Biochemist: What is the target?

Structural biologist: An ACT domain-containing protein from Staphylococcus, possibly just one domain of it, paired here with a 76-residue minibinder. Every structure, and every gain, loss or tie in binding, is a computational estimate rather than a measurement.

Biochemist: These are the starting sequences.

Target: MFLDKTETFVLNLDGLHKRGVRKRLTKLCRQIQFCDPFQFNIMKDNQQYALEINIPKRQLPYVISFLSFHNYVIYQIVTASEGIELLDSNHIMHSSKRFELNVDGMHDAFVKDKIIDIMTMLDNTEHITYTFTKHRIDVCCTPEVFSKLIYQLATHHVDVLSATYCPRVAVKRIS

Starting binder: MARLTEREEERLRAKLEAGIAGMSAGIRRAAREQLDELFAGDERKGMSLEQGDFMVDLYIRMARDSSERRRARRRQ

In silico complex, binder last:
Amino acid sequence: MFLDKTETFVLNLDGLHKRGVRKRLTKLCRQIQFCDPFQFNIMKDNQQYALEINIPKRQLPYVISFLSFHNYVIYQIVTASEGIELLDSNHIMHSSKRFELNVDGMHDAFVKDKIIDIMTMLDNTEHITYTFTKHRIDVCCTPEVFSKLIYQLATHHVDVLSATYCPRVAVKRIS
Amino acid sequence: MARLTEREEERLRAKLEAGIAGMSAGIRRAAREQLDELFAGDERKGMSLEQGDFMVDLYIRMARDSSERRRARRRQ
């Protein structure tokens, strides 16, 4: 029983409000010849476009790396069943936001060192702060810097499993 | 913005061929087509040898995954 089970992921990419960008993305996705099964759709929800893909979970990092190399800017990577809200990619704000990254191999010191090296490189020219937790990385930066982080991870053999925006639900008062 | 030399492209193609050796003819063809598309890419996409090497590694990993999945399906 080694049939790959697929899951649906939603990728929030920059520029999909432009028809030309959507057409190019469609053409590129049709050229992906190794992700079998690979099903995709450019969905629209509440005036916002996103790339919806249905693939085995283990293939997700490969798609992320492929899109990143082809210069698609990725703001979020979410599992559709989680219902996580997408940033408005048509009106990207330039203020710092909270994000969460899930990366394969977080227990491995070598993987952590690679992430720290990338964070240090980004911090030389951008404003980025981060905290490792047991299974994820909490990041504070602008959405543009966050997308650069995803790009650097994806192009340096660090497999990204999810990348989510964390809107402030409420400022918790300590009792 | 560096562009790959003909010698560098030959090196990357040799790397791909070594990595996909033993896979089915269909998978090898698909991998070669993907590399052909990479080399024929938009002229605004400069590529260093390091970037090309990463992409060939990616294509080999994707081809291996597809090969394993196809073999698993045939056993069912």

Where is the site?

Structural biologist: The binder's second and third helices face a helical stretch of the target carrying Y62, S65, F66 and F69, and a loop containing F34. The target's R58 and D36 supply charges nearby.

Biochemist: Each variant makes replacements in the running best binder, initially the starting one. Take F54Y+M55I+E68M. Binder F54 rests on target S65, T155 and H157, M55 on target F66 and F69, and E68 has no stable partner. A colleague expects poorer binding. Do you agree?

Structural biologist: Yes, predicted binding is weaker. Y54 gains a hydrogen bond to target S65, but I55 loses target F66, and M68 remains unengaged. Isoleucine may lack methionine's reach, though the replacements cannot be judged separately.

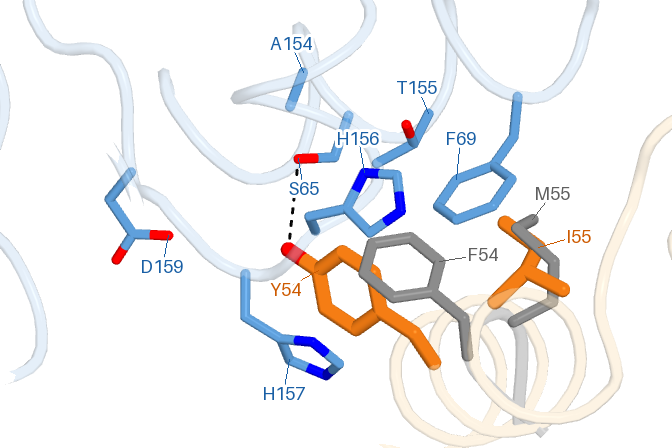
F54Y and M55I near target S65, F69, T155 and H157, with old side chains gray, new ones orange and target residues blue. The close-ups each come from a single predicted structure, whose polar contacts are dashed; the text goes by what most predictions agree on, which may be fewer bonds.

Biochemist: In A31L+Q51I+M62L, the original alanine touches target F34, the glutamine target F69, and the methionine target F34 and Y62. Does this weaken the modelled interaction?

Structural biologist: Yes, greatly, and no reliable binding arrangement emerges. Bulkier or branched side chains may fit poorly against those rings, but I cannot single one out.

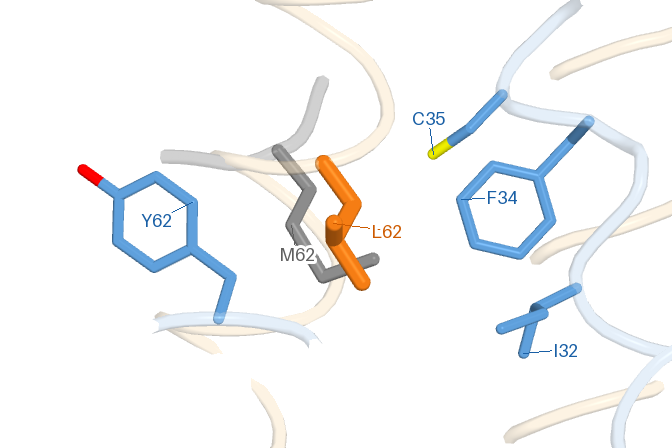
M62L beside target I32, F34, C35 and Y62.

Biochemist: Would A31V+Y59Q tighten or loosen the predicted grip? Both original residues lie against target F34, and Y59 also meets target F66.

Structural biologist: Loosen it. V31 only grazes target C35, and Q59 has no lasting contact. Lost packing around the target's phenylalanines is a plausible cause.

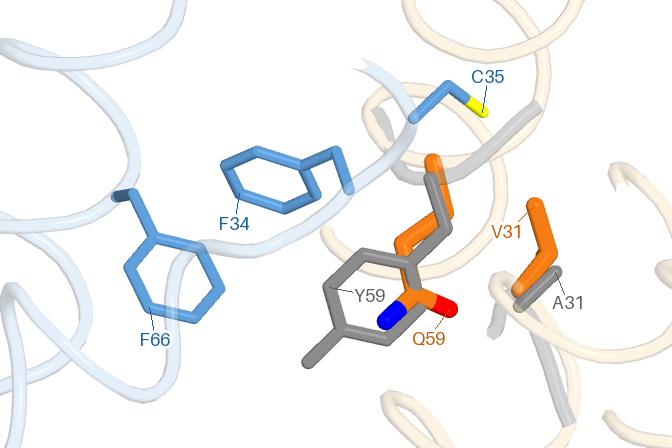
Y59Q and A31V with target F34, C35 and F66.

Biochemist: Binder L58 nestles against target Y62, S65 and F66. Is my colleague right to expect poorer binding from L58I alone?

Structural biologist: Yes, the prediction is weaker, and the binder's placement becomes uncertain. Isoleucine is just as large and greasy but branches nearer the backbone, so shape probably matters here.

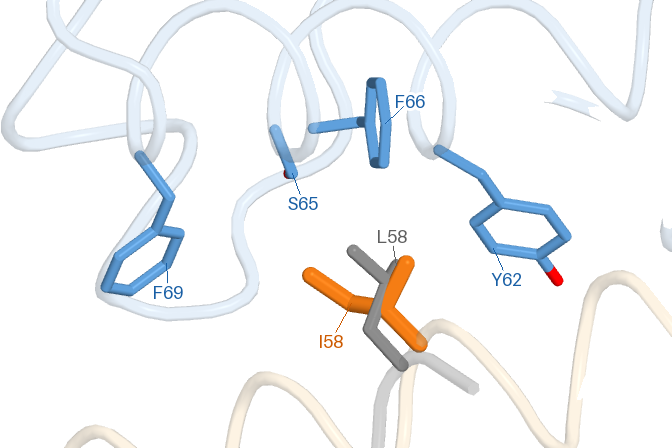
L58I among target Y62, S65, F66 and F69.

Biochemist: Does E37L+K45N+Q76F weaken the computed interaction? Binder E37 brushes target Q31, K45 has no regular partner, and Q76 brushes target M1.

Structural biologist: No, it is essentially unaffected. L37 settles against target Q31, while N45 and F76 hold nothing. Elsewhere, binder Q51 gains a hydrogen bond to target Y151 and binder L38 loses target F69, among other shifts that may cancel. The running best stays.

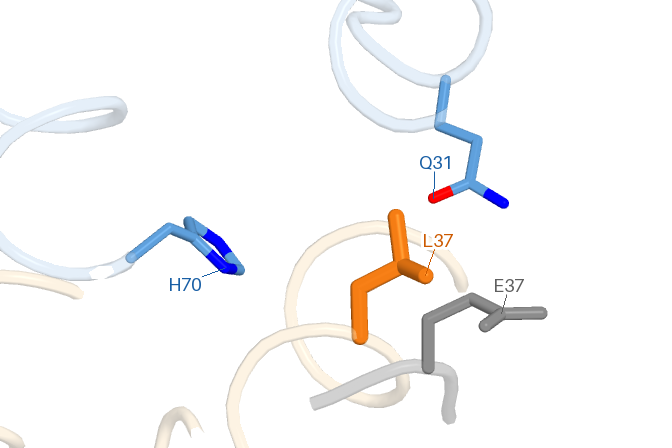
E37L near target Q31 and H70.

Biochemist: What would Q51I+L58I+A72N do to the modelled grip? Binder Q51 sits on target F69, L58 on target Y62, S65 and F66, and A72 is free.

Structural biologist: Loosen it sharply, leaving no trustworthy pose. L58I alone costs less, so Q51I, A72N or their combination with it probably adds damage.

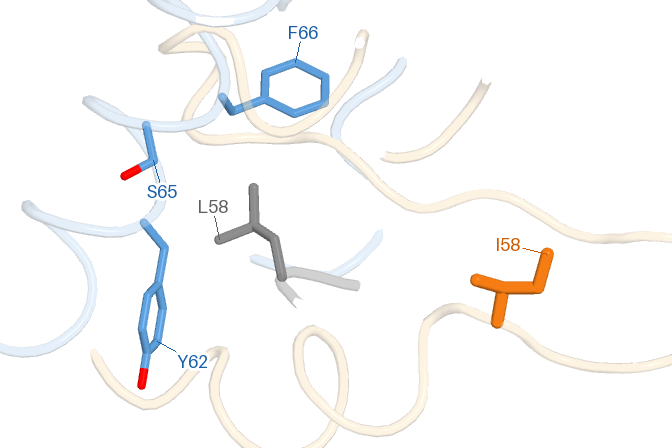
L58I, laid onto the earlier design's pose, with target Y62, S65 and F66.

Biochemist: Next is E37T+M55W+Y59F. Binder E37 skims target Q31, M55 meets target F66 and F69, and Y59 meets target F34 and F66. My colleague suspects weaker binding. Your view?

Structural biologist: The prediction agrees. W55 still reaches both target rings, but T37 and F59 make no persistent contact. Perhaps the larger tryptophan displaces its neighbour, or tyrosine's hydroxyl matters; this variant cannot distinguish them.

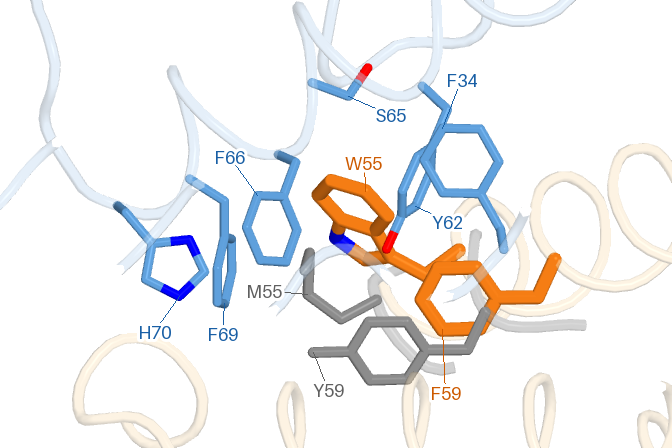
M55W and Y59F facing target F34, Y62, F66 and F69.

Biochemist: Does E37F alone, replacing that light touch on target Q31, weaken the predicted interaction?

Structural biologist: No, it hardly changes, so the replacement is not kept. F37 lies against target L28 and Q31. Added nonpolar contact at this edge apparently buys little.

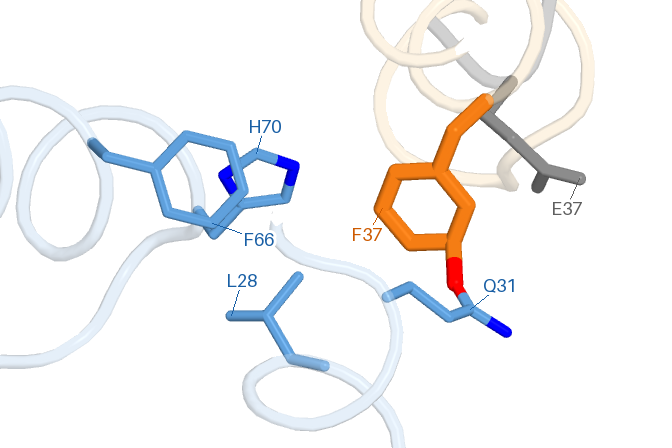
E37F with target L28, Q31, F66 and H70.

Biochemist: Would L58F+D65E tighten or loosen the computed grip? Binder L58 contacts target Y62, S65 and F66, while D65 forms a salt bridge with target R58 and a hydrogen bond to target Q59.

Structural biologist: Loosen it severely, with no dependable placement. A ring may crowd leucine's space, and glutamate, despite keeping the charge, may overshoot aspartate's partners. Either could be responsible.

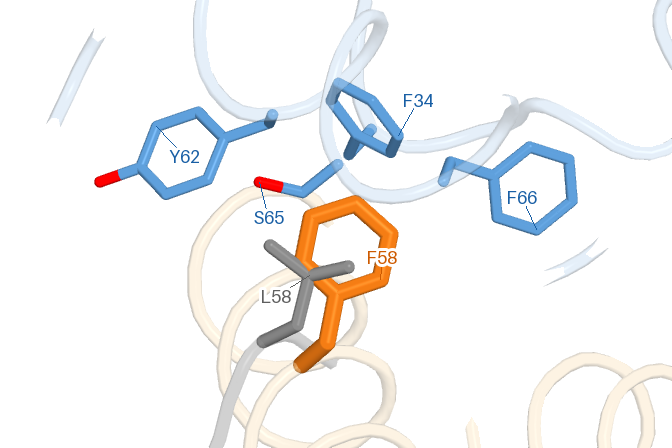
L58F beside target F34, Y62, S65 and F66.

Biochemist: In A30S+Q51S+D57T, the original alanine grazes target Q33 and F34, the glutamine rests on target F69, and the aspartate grazes target H157. Is it a poorer binder, as my colleague thinks?

Structural biologist: No, predicted binding is comparable, and the running best stands. S30 loses its contacts, S51 keeps target F69, and T57 leans on target H157. Binder position 51 seems to tolerate a smaller polar residue.

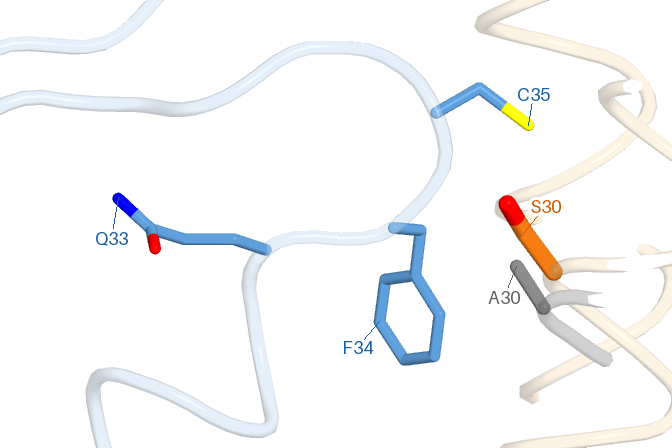
A30S near target Q33, F34 and C35.

Biochemist: Does Q51L+D65W+S66M weaken the modelled interaction? Binder Q51 touches target F69, D65 bonds to target R58 and Q59, and S66 just reaches target F34.

Structural biologist: Yes, drastically, and the pose is unreliable. Tryptophan cannot form aspartate's salt bridge and needs much more room. That is a likely contributor, though the other replacements could also hurt.

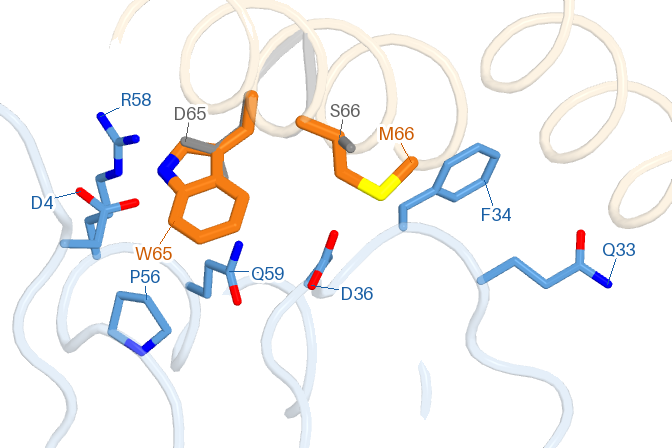
D65W and S66M, laid onto the earlier design's pose, near target F34, D36, R58 and Q59.

Biochemist: Which way would Y59I+R69E move the predicted grip? Binder Y59 lies on target F34 and F66. Binder R69 hydrogen-bonds to the backbone of target F34 and D36, but sits near the similarly charged target R58.

Structural biologist: It loosens. I59 only brushes target F34, and binder L38 loses target F69. E69 gives up the backbone bonds and lands by the negative target D4, apparently exchanging one repulsion for another.

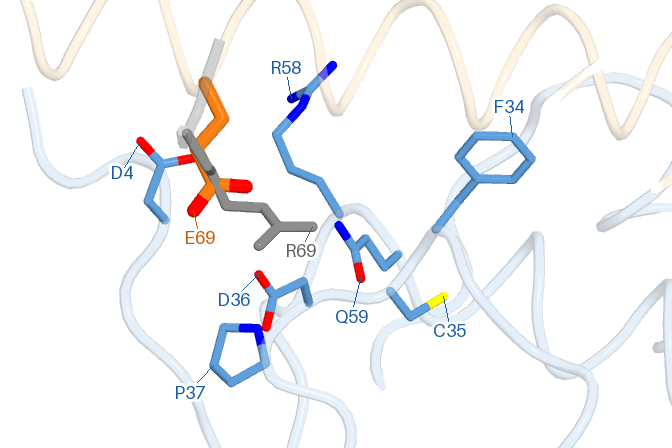
R69E with target D4, F34, D36 and R58.

Biochemist: Binder K45 has no consistent target contact. My colleague expects K45R to bind more poorly. Does it?

Structural biologist: No, it is predicted to bind more strongly and becomes the running best. R45 grazes target N71, and binder R70 gains a hydrogen bond to the backbone of target C35. Arginine keeps the charge while offering more hydrogen-bond donors, but so light a touch does not fully explain the gain.

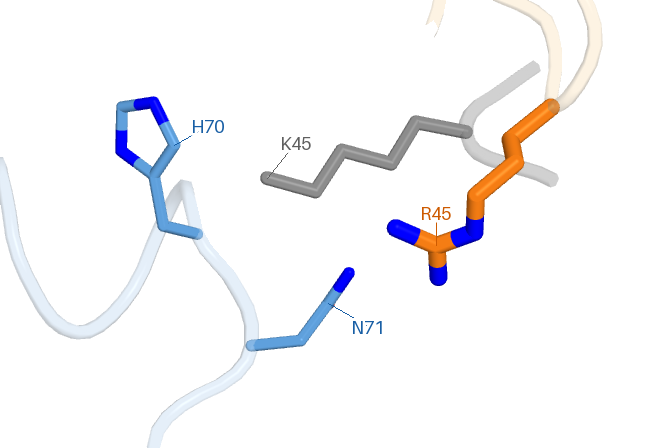
K45R near target H70 and N71.

Biochemist: On that background, does E33K+Q34N+G41T weaken the computed interaction? Binder Q34 lies against target F34 and F66, while E33 and G41 are unengaged.

Structural biologist: No, the interaction tightens, and all three are carried forward. K33 and N34 both rest on target Q33, N34 also hydrogen-bonds to its backbone, and T41 skims target H70. Binder R45 now bonds to the backbone of target F69, although binder R70 loses its bond. The shorter amide may suit the target's loop, and threonine may stiffen the helix relative to glycine, but the credit belongs to the set.

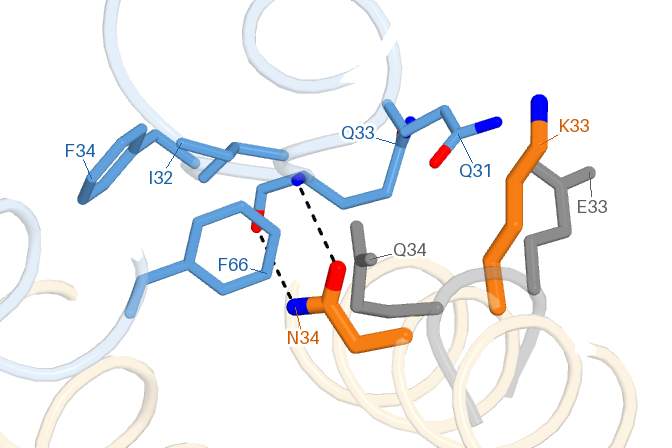
Q34N and E33K beside target Q31, Q33, F34 and F66.

Biochemist: Would adding D36N+M47V tighten or loosen the modelled grip? In the running best, neither binder residue has a stable contact.

Structural biologist: Tighten it, giving a new running best. V47, in a binder loop, sits against target F69, and binder Y59 and M62 gain contact with target F66. N36 stays unengaged. Compact valine may help the aromatic patch seat better, though removing the binder's negative charge could also contribute.

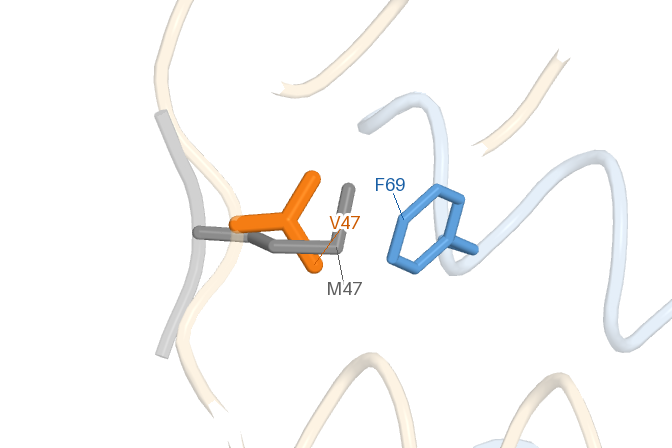
M47V next to target F69.

Biochemist: Binder I27 has no lasting contact either. Is my colleague right that I27V binds more poorly than the running best?

Structural biologist: No, predicted binding is about the same. V27 meets target C35 without evident benefit, so it is not retained.

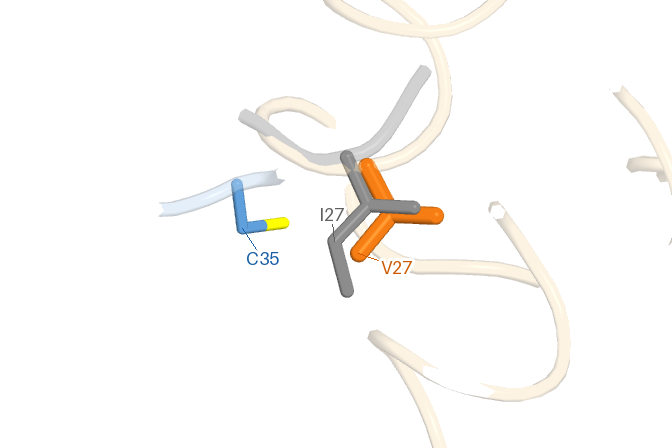
I27V near target C35.

Biochemist: Which design is best overall?

Structural biologist: The one carrying E33K+Q34N+D36N+G41T+K45R+M47V. It is predicted to bind far better than the start, with a confidently modelled interface.

Final binder: MARLTEREEERLRAKLEAGIAGMSAGIRRAARKNLNELFATDERRGVSLEQGDFMVDLYIRMARDSSERRRARRRQ

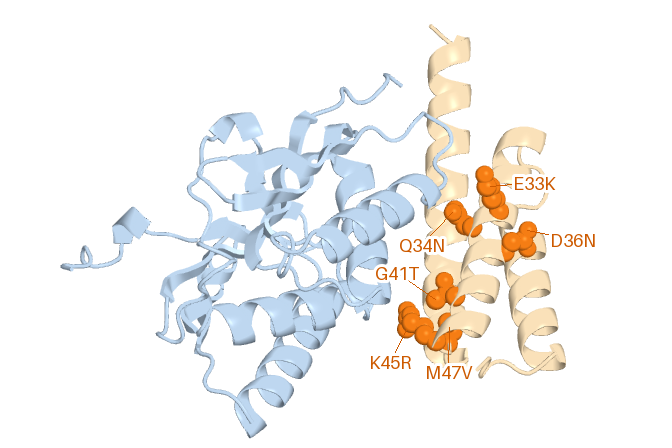
The whole final complex, with the target pale blue, the binder pale orange and side chains that differ from the start as orange spheres.

Biochemist: What does this target want from a binder?

Structural biologist: The predictions favor well-fitted nonpolar and aromatic side chains at the centre. Binder F54, M55, L58, Y59 and M62 cover target F34, Y62, S65, F66, F69 and H157, while binder L38 and V47 flank target F69. Beside that patch, they favor complementary charges: binder D65 and E68 pair with target R58, binder R69 and R73 with target D36, and binder R61 with target D159. The gains come around the rim, in designs where binder N34 and R45 hydrogen-bond to the target's backbone.

They disfavor isoleucine at binder position 58, even alone. Variants that alter binder M55, Y59, M62 or D65, reverse the charge of binder R69, or put leucine or isoleucine at position 51 also lose predicted affinity, though always with other replacements present. Extra nonpolar bulk at binder position 37 brings no computed gain.